# A nanobody against a chalcone isomerase domain

The starting design is a 122-residue nanobody that lays its CDR3 loop between a helix and neighbouring strands of its target, a chalcone isomerase domain-containing protein from the Elliptochloris clade. All structures and outcomes here are computed predictions, and none comes from an experiment.

Target sequence: MFRTSEDCKVTAEKEAKTGTQFPGTFCHLRKKDCPSIVGVGARAKRLLGVKNVDVYALGLYVDSAAVKEKVAPKYRDQAPGALSDSQQLLDEVACCNEVEKTLRIVVTSGLVNQSRFTKGIRESLTQPLQKAGALQPLDDFEARFAGAEFHKGMEVAFSNTRSGGLALRIGGKDAGVVDSQKFTDAFFGLYMGADPVSKDGRSSIARGLATLVAQP

Starting nanobody: QVQLQESGGGSVQAGGSLKLSCAASGRIGIIEEMGWFRQAPGQDREFVATIYTGGETYYADSVKGRFTISRDNAKNTGYLQMNSLKPEDTAVYYCAAEVKFNLFSPKEEIYWGQGTQVTVSS

This is the structural model for those sequences.
């Protein structure tokens, strides 16, 4: 007798610093068989380098079946501990359009407002996008936040599309798609790349992906 | 390239009030965060209060309700109003400022003043 996939339900995760709950699955682009949580973290700010303030919580969800089908075969023969901090695995998942992934941000501080959000993305992504010759998506991204009023508890979700865009849901409202592969890759690179916004978040995601790819 | 100068320190009896000022100068651009720290003899430097460009404030529990932080962005100057002072508030008070804050980057650029003495007698 063997266990079925229903015996391995995905459990919600709590981000420890903020206490923010992240459901075990999250539906942005689809209505069922939705992506499953693989890691959580917080963007923390040191108040003048001394005291931490948690600015927002984040969770990454991935299509587990797609990871097992499209990514895991490349890693099946690797030693168990080797994948738990693998930048190569993180990059493979981050850049694979066939793996639907959703970054869910939950605002935890009044430091998050529209101006800081949009200017921060522009500041962080201008150089990588300039090298790629793809600056127009920055204007498109910013425009989708017009009229957004940030508050504690507000949710912002970002999902890649199969065609290489970044779909946005701002405060529960569909905000369309930024149609740029390079922008989408750079965006996920902020969290899954070598210089992540949240070191603990990247580590959590890496461990979750390693666990996932180790499954049959 | 940013200099911070504190003023307004001094001696006061318990229950009294003082107002500290911190003037920023140099090639400062926008100061995202200004704050106050204090250090009593033989102790580690302790966070007191901070204020962001948008007016958001944070206080240490030990001063909440007694101290009020504010800033004048046009003058690049921060203020700390200290009321109901206690002998335990005796310390050198340091101003600090952060000139770069990005929700999507962990980098921080922080500058410190030289400190001003506050003495609260019983």
């Amino acid at each position: 007798m063997f266990r079925t996939s229903e015996d391995c339900k995905v459990t919600a995760e709590k981000e420890a610093k903020t206490g923010t709950q992240f459901p075990g699955t999250f539906c942005h682009l689809r209505k069922k068989d939705c992506p499953s949580i693989v890691g959580v973290g917080a963007r923390a700010k040191r108040l003048l380098g001394v005291k931490n303030v948690d600015v927002y919580a984040l969770g990454l969800y991935v299509d587990s079946a797609a990871v097992k089908e499209k990514v895991a075969p490349k890693y099946r023969d690797q030693a168990p501990g080797a994948l738990s901090d693998s930048q190569q695995l993180l990059d493979e998942v981050a850049c694979c359009n066939e793996v639907e992934k959703t970054l869910r941000i939950v605002v935890t501080s009044g430091l998050v407002n529209q101006s800081r959000f949009t200017k921060g993305i522009r500041e962080s992504l201008t150089q990588p996008l300039q090298k790629a010759g793809a600056l127009q998506p920055l204007d498109d991204f910013e425009a989708r936040f017009a009229g957004a009023e940030f508050h504690k508890g507000m949710e912002v979700a970002f999902s890649n599309t199969r065609s290489g865009g970044l779909a946005l849901r701002i405060g529960g409202k569909d905000a369309g798609v930024v149609d740029s592969q390079k922008f989408t890759d750079a965006f996920f690179g902020l969290y899954m790349g070598a210089d992540p916004v949240s070191k603990d978040g990247r580590s959590s995601i890496a461990r979750g992906l390693a666990t996932l790819v180790a499954q049959p | 390239q940013v200099q911070l100068q504190e003023s307004g320190g001094g001696s006061v009896q318990a229950g009294g009030s003082l107002k500290l000022s911190c003037a920023a100068s140099g090639r400062i651009g926008i100061i995202e965060e200004m704050g106050w720290f204090r250090q009593a003899p033989g102790q580690d430097r302790e966070f007191v209060a901070t204020i962001y460009t948008g007016g958001e404030t944070y206080y240490a529990d030990s001063v909440k309700g007694r101290f009020t932080i504010s800033r004048d962005n046009a003058k690049n100057t921060g203020y700390l109003q200290m009321n109901s002072l206690k002998p335990e508030d005796t310390a050198v008070y340091y101003c600090a400022a952060e000139v770069k804050f990005n929700l999507f980057s962990p980098k921080e650029e922080i500058y410190w003043g030289q400190g001003t003495q506050v003495t609260v007698s019983s």

Numbering runs sequentially along each chain, not by an antibody scheme. The binder's Leu103 and Phe104 settle around target Phe117, while its CDR2 covers target Leu47 and Leu111. Binder glutamates pair with target Lys45 and Arg116. Each variant is made from, and compared with, the best design so far, called the parent.

## CDR2 and the CDR3 loop

Binder Thr53 grazes target Arg116, Tyr58 rests on target Leu47 and Val53, and Pro106 skims target Pro196 and Val197. Is Thr53Asp/Tyr58Phe/Pro106Arg positive, negative or null for affinity?

Strongly positive, the prediction says, and this variant becomes the parent. Asp53 forms a salt bridge with target Arg116, and Phe58 lies against target Leu47 and Leu111. Arg106 pairs with target Asp195 and hydrogen-bonds to the Pro196 backbone, despite the like charge of nearby Lys199. The new charge pairs probably help, though no replacement can be credited alone.

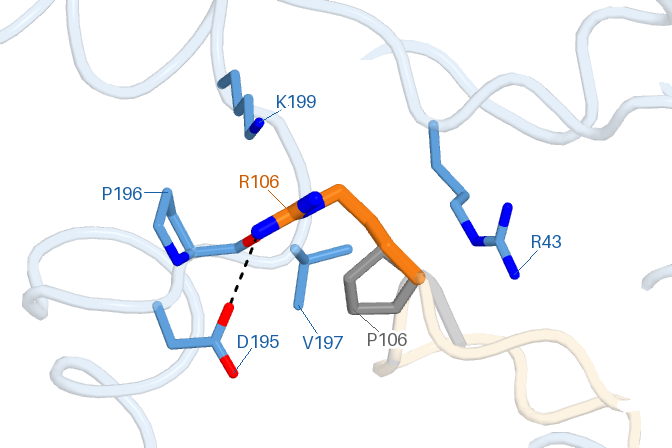
Pro106Arg beside target Arg43, Asp195, Pro196, Val197 and Lys199, with the old side chain gray, the new one orange and target residues blue. Here and below, any dashes link polar atoms that lie close in one sampled model; the discussion ignores those that don't recur across predictions.

Binder Phe58 covers the target leucines, Asn102 hydrogen-bonds to target Gly120 and Ser124, and Leu103 nestles against target Val112, Arg116 and Phe117. Does Phe58Leu/Asn102Asp/Leu103Ile give tighter, looser or the same binding?

Far looser, by prediction. The variant cannot be placed reliably on the target, so there are no contacts to explain the loss.

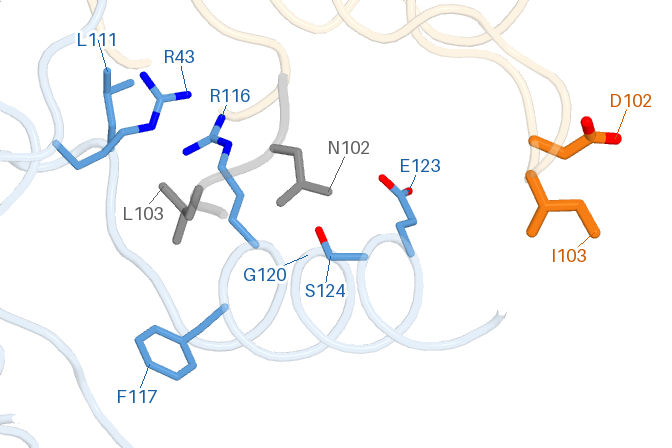
Leu103Ile and Asn102Asp, laid onto the parent's pose, near target Arg116, Phe117, Glu123 and Ser124.

Binder Tyr52 touches target Leu47, Leu111 and Arg116. Does the Tyr52Phe variant retain less affinity than the parent?

No, it is predicted to hold more, and it is carried forward. Phe52 contacts target Lys45, Leu47 and Leu111. Only a hydroxyl has gone, which suggests that this leucine-lined spot prefers a less polar ring.

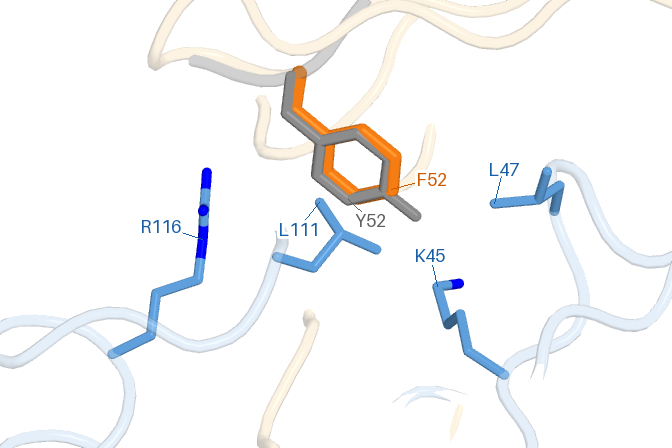
Tyr52Phe among target Lys45, Leu47, Leu111 and Arg116.

Binder Phe104 fills a pocket of target Phe117, Gly120, Ile121, Leu190 and Tyr191, while Arg106 pairs with target Asp195. Is Phe104Met/Arg106Tyr predicted to bind more strongly?

No, it is predicted to bind much more weakly, and no dependable placement emerges. Giving up a buried ring and a salt bridge together may leave CDR3 poorly anchored.

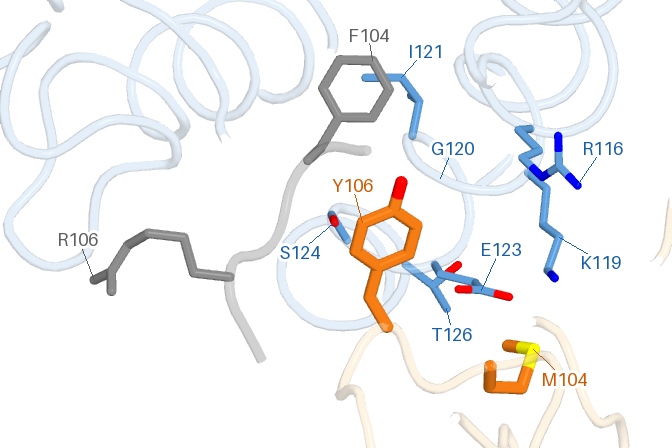
Arg106Tyr and Phe104Met, laid onto the parent's pose, with target Gly120, Ile121, Glu123 and Ser124.

Binder Phe58 sits on target Leu47 and Leu111, and Arg106 and Glu108 pair with target Asp195 and Arg46, respectively. Would Phe58Tyr/Arg106Pro/Glu108Gln leave binding unaffected?

No, modelled binding drops sharply. Tyr58 gains a hydrogen bond to target Ser109 and Gln108 bonds to the backbone of target Arg46, but Pro106 hardly reaches the surface. The neutral bonds probably fail to repay the lost salt bridges.

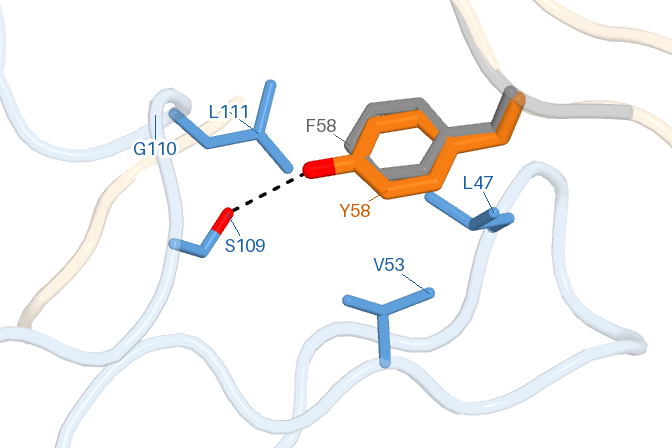
Phe58Tyr near target Leu47, Val53, Ser109 and Leu111.

Binder Phe52 meets target Lys45, Leu47 and Leu111, while Asp53 and Arg106 bridge to target Arg116 and Asp195, respectively. Does Phe52Asn/Asp53Pro/Arg106Tyr rate as positive, negative or null?

Strongly negative for predicted affinity. Asn52 only brushes target Leu111, Pro53 makes no lasting contact, and Tyr106 leans on target Val197 without a charge pair. Lost nonpolar contact and lost salt bridges could each contribute.

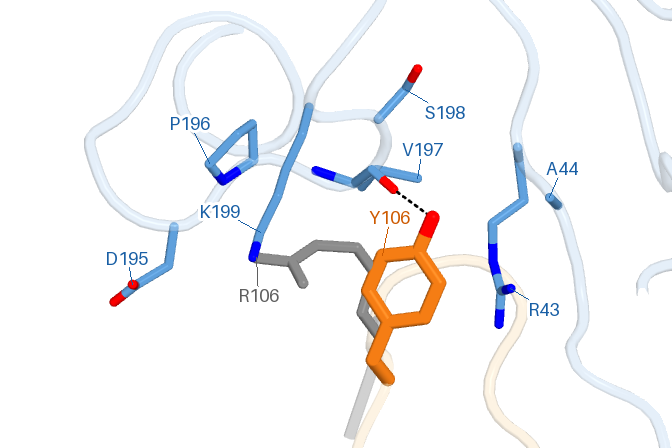
Arg106Tyr beside target Arg43, Asp195, Val197 and Lys199.

## The hydrophobic contacts

Binder Leu103 lies against target Val112, Arg116 and Phe117, and its backbone hydrogen-bonds to target Arg43 and Tyr56. What is the verdict on Leu103His: tighter, looser or the same?

Much looser in the prediction. The nanobody shifts, leaving His103 in faint contact with target Lys119 and Glu123, and binder Glu33 loses its bridge to target Lys45. A flat, polar ring seems ill suited to the leucine's mostly nonpolar niche.

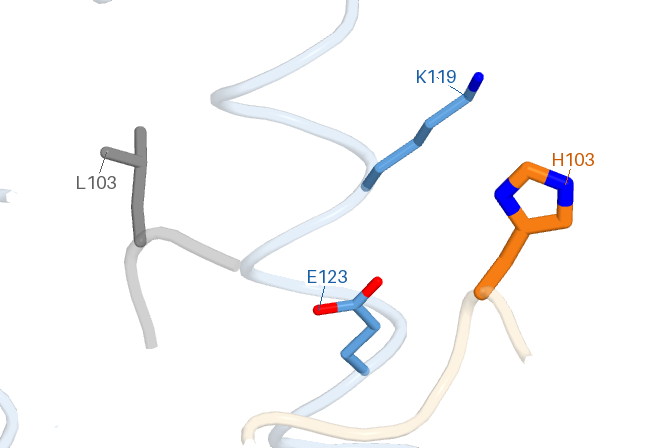
Leu103His, with the parent laid onto the new pose, near target Lys119 and Glu123.

Binder Phe52 spans target Lys45, Leu47 and Leu111. Does Phe52Met retain less affinity than the parent?

Yes, its computed affinity is far lower. Met52 touches target Leu111 and Arg116 but leaves Lys45 and Leu47, and binder Glu108 loses its bridge to target Arg46. Being hydrophobic is apparently not enough here: the breadth and rigidity of the ring seem to matter too.

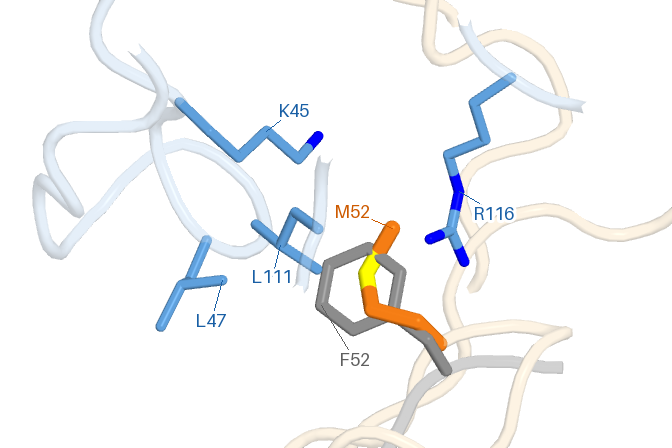
Phe52Met among target Lys45, Leu47, Leu111 and Arg116.

Binder Glu56 and Glu108 pair with target Arg116 and Arg46, respectively, and Phe104 occupies the pocket by target Phe117. Is Glu56Arg/Phe104Trp/Glu108Asp expected to bind more strongly?

No, it is expected to bind far more weakly. Its position on the target is too uncertain for contacts to explain why, though repulsion between Arg56 and target Arg116 is one possibility.

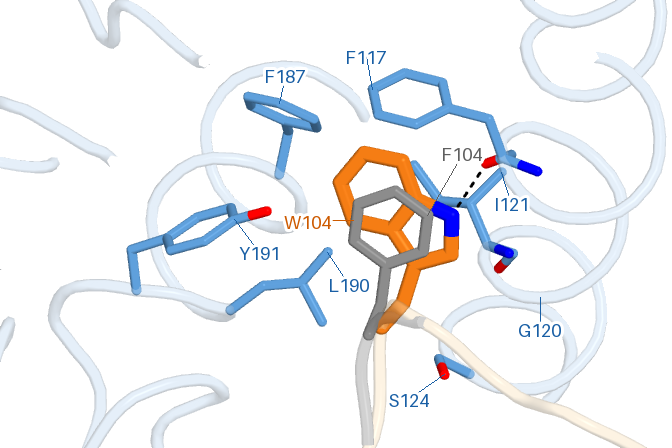
Phe104Trp with target Phe117, Ile121, Phe187, Leu190 and Tyr191.

## Around the target's basic strand

Binder Glu33 bridges to target Lys45, Asn102 bonds to target Gly120 and Ser124, and Phe104 sits against target Phe117 and Tyr191. Is it true that Glu33Gln/Asn102Lys/Phe104Asn leaves binding unaffected?

No, predicted binding falls. In a shifted pose, Gln33 bonds to the target backbone at Arg46 and Leu48, Lys102 finds no steady partner, and Asn104 lies on target Thr126. A small polar side chain probably cannot hold the pocket, although the other replacements may share the blame.

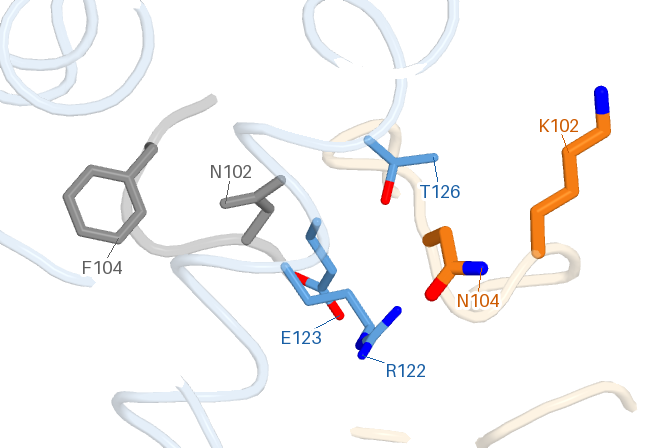
Phe104Asn and Asn102Lys, with the parent laid onto the new pose, near target Arg122, Glu123 and Thr126.

Binder Glu33 and Glu98 pair with target Lys45, and Asp53 with target Arg116. Is the effect of Glu33Gln/Asp53Pro/Glu98Ile positive, negative or null?

Negative for predicted affinity, by a wide margin. Gln33 and Ile98 touch target Leu48, while Pro53 scarcely meets target Arg116. Stripping acidic partners from these basic target residues without supplying others is a likely cost.

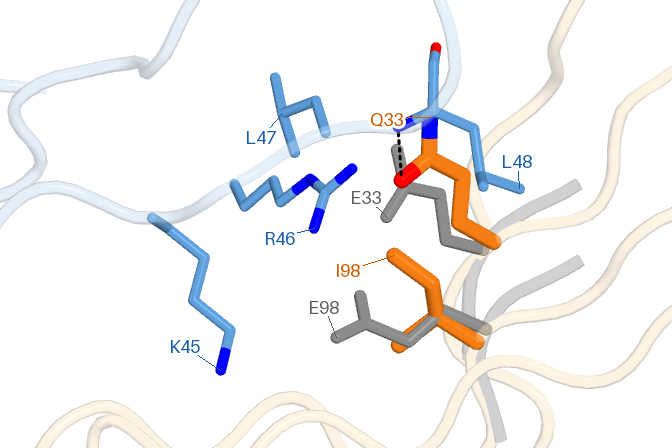
Glu33Gln and Glu98Ile beside target Lys45, Arg46, Leu47 and Leu48.

Binder Glu98 bridges to target Lys45, and Arg106 pairs with target Asp195 close to Lys199. Does Glu98Gly/Arg106Asp make binding tighter, looser or the same?

Tighter, as modelled, and this variant becomes the parent. Gly98 only grazes target Leu48, and binder Glu33 also loses its bridge to target Lys45. However, Asp106 now pairs with target Arg43 and Lys45, and the binder backbone at Asn102 and Ser105 bonds to that lysine. The charge reversal may help by engaging the basic strand and easing repulsion from target Lys199, while glycine may let the loop adjust. Their shares cannot be separated.

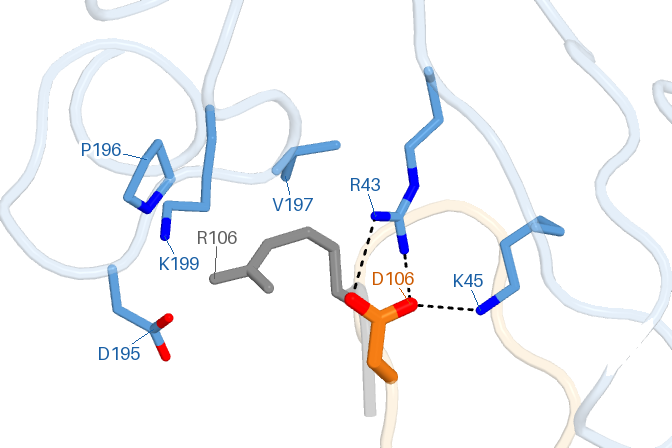
Arg106Asp with target Arg43, Lys45, Asp195 and Lys199.

Binder Phe58 now covers target Leu47, Val53 and Leu111, Gly98 skims target Leu48, and Asp106 holds target Arg43 and Lys45. Does Phe58Tyr/Gly98Glu/Asp106Pro retain less affinity than the parent?

Yes, much less by prediction. Tyr58 bonds to target Ser109, and binder Glu98 and Glu33 regain target Lys45. Pro106 makes little contact, though, and the loop's backbone bonds to that lysine vanish. The restored bridges apparently cannot make up for those losses.

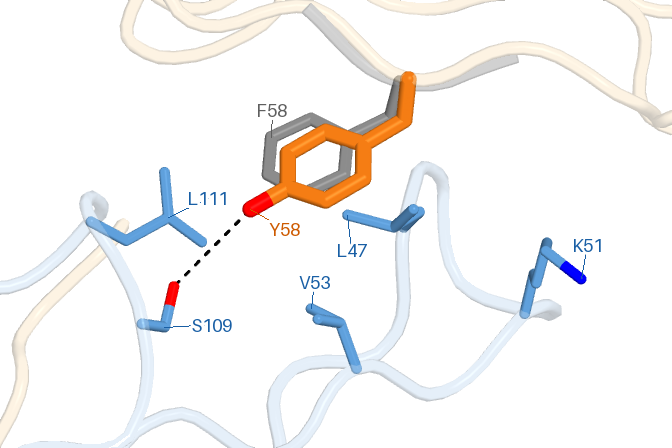
Phe58Tyr near target Leu47, Lys51, Val53, Ser109 and Leu111.

Binder Asp53 pairs with target Arg116, Phe58 covers the patch around target Leu47, and Asp106 pairs with target Arg43 and Lys45. Would Asp53Thr/Phe58Tyr/Asp106Arg leave binding unaffected?

Yes, predicted binding is essentially unchanged, and the parent stays. Thr53 hydrogen-bonds to target Arg116, Tyr58 bonds to target Ser109, and Arg106 returns to target Asp195. Position 106 seems able to use either charge, since each finds a partner. Tyr58 is tolerated here, which casts more suspicion on Pro106 in the earlier losing variants that carry both.

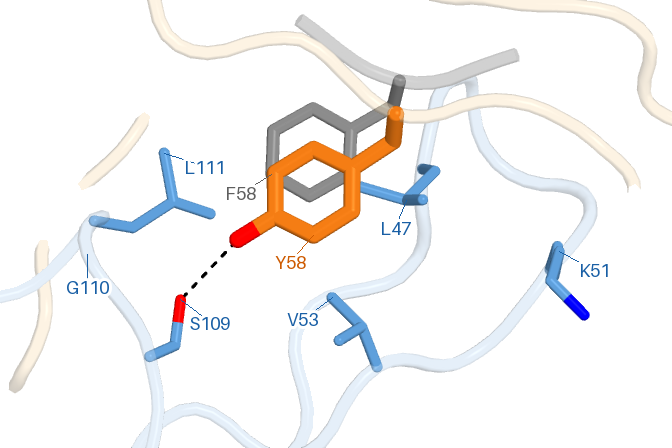
Phe58Tyr beside target Leu47, Val53, Ser109, Gly110 and Leu111.

## The CDR3 tip and its surroundings

Binder Thr50 touches target Leu47 and Leu48, Leu103 fits among target Val55, Val112, Arg116 and Phe117, and Asp106 bridges to target Arg43 and Lys45. Is Thr50Phe/Leu103Met/Asp106Asn positive, negative or null for affinity?

Heavily negative, as computed. Phe50 keeps the same partners and Met103 stays in the niche, while Asn106 trades salt bridges for hydrogen bonds to target Arg43 and Pro196. The missing charge is a plausible cause, but the changed shapes at 50 and 103 may also count.

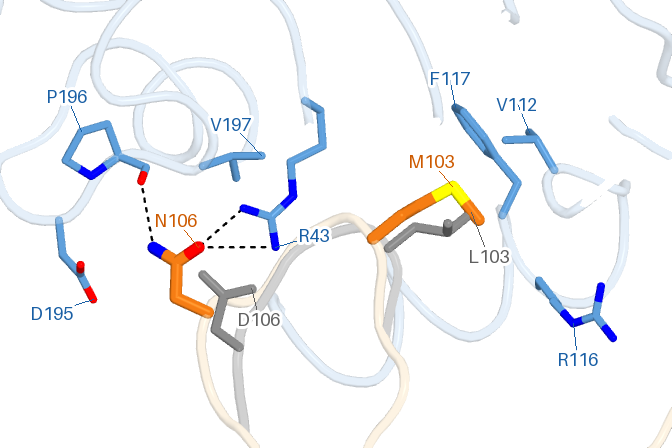
Leu103Met and Asp106Asn with target Arg43, Val112, Phe117 and Pro196.

Binder Glu56 pairs with target Arg116, Asn102 bonds to target Gly120 and Ser124, and Phe104 fills the pocket by target Phe117. Is Glu56Tyr/Asn102Asp/Phe104Trp predicted to bind more strongly?

No, its predicted binding is far weaker. Trp104 still occupies the pocket, but Tyr56 exchanges the salt bridge for a hydrogen bond to target Ser109. Asp102 loses the bonds to the helix and sits near target Glu123, another acid. Poorer charge matching may explain the drop, and tryptophan's own effect remains unclear.

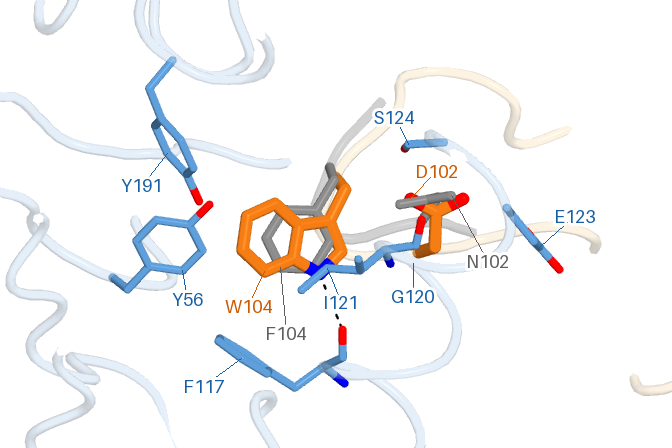
Phe104Trp and Asn102Asp near target Phe117, Glu123, Ser124 and Tyr191.

Binder Gly35 just reaches target Leu48, and Leu103 contacts target Val55, Val112, Arg116 and Phe117. Is binding tighter, looser or the same with Gly35Leu/Leu103Val?

Far looser, in the model. Val103 keeps side-chain contact only with target Arg116. Leu35 meets target Leu48, but binder Phe37 loses its contact there and Glu33 its hydrogen bond. Valine is probably too short for the niche, and Leu35 may crowd its neighbours.

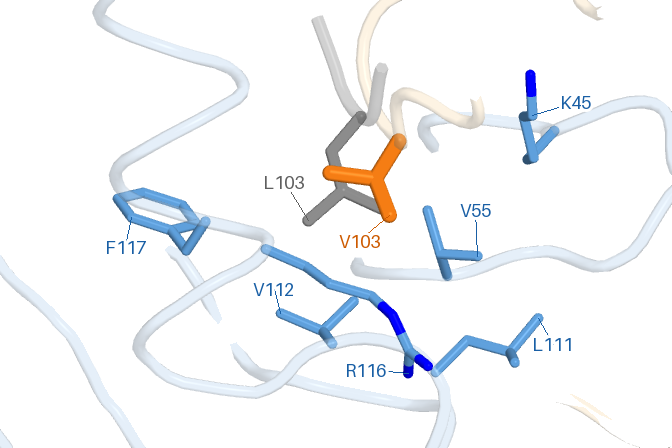
Leu103Val among target Val55, Val112, Arg116 and Phe117.

## The whole interface

The best design is the Glu98Gly/Arg106Asp variant, predicted to bind far more strongly than the starting nanobody. Altogether it carries Tyr52Phe/Thr53Asp/Tyr58Phe/Glu98Gly/Pro106Asp.

Final nanobody: QVQLQESGGGSVQAGGSLKLSCAASGRIGIIEEMGWFRQAPGQDREFVATIFDGGETFYADSVKGRFTISRDNAKNTGYLQMNSLKPEDTAVYYCAAGVKFNLFSDKEEIYWGQGTQVTVSS

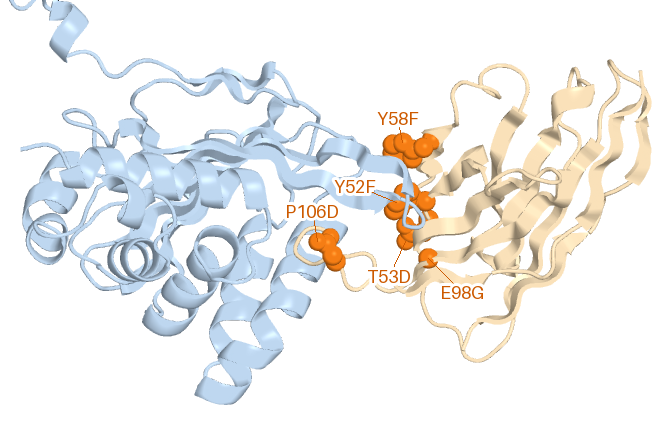
The final complex, with the target pale blue, the binder pale orange and side chains that differ from the start as orange spheres.

The predictions favor well-fitted nonpolar side chains at the CDR3 tip and in CDR2. Binder Leu103 and Phe104 fill the hollows around target Phe117, and Phe52 and Phe58 cover target Leu47 and Leu111. Single replacements support phenylalanine over tyrosine or methionine at 52, and leucine over histidine at 103. The other preferences are inferred from combined replacements.

Around that core, they favor acids facing the target's basic residues: binder Asp53 and Glu56 toward target Arg116, and Asp106 and Glu108 toward the strand bearing target Arg43 and Lys45. Neutral Asn102 suits the target helix, and glycine works at 98 when 106 is charged. The combination of Thr53, Tyr58 and Arg106 fares about as well.

They disfavor polar or shortened side chains at binder positions 103 and 104, an uncharged residue at 106, like charges beside target Arg116 or Glu123, and leaving target Lys45 without an acidic partner.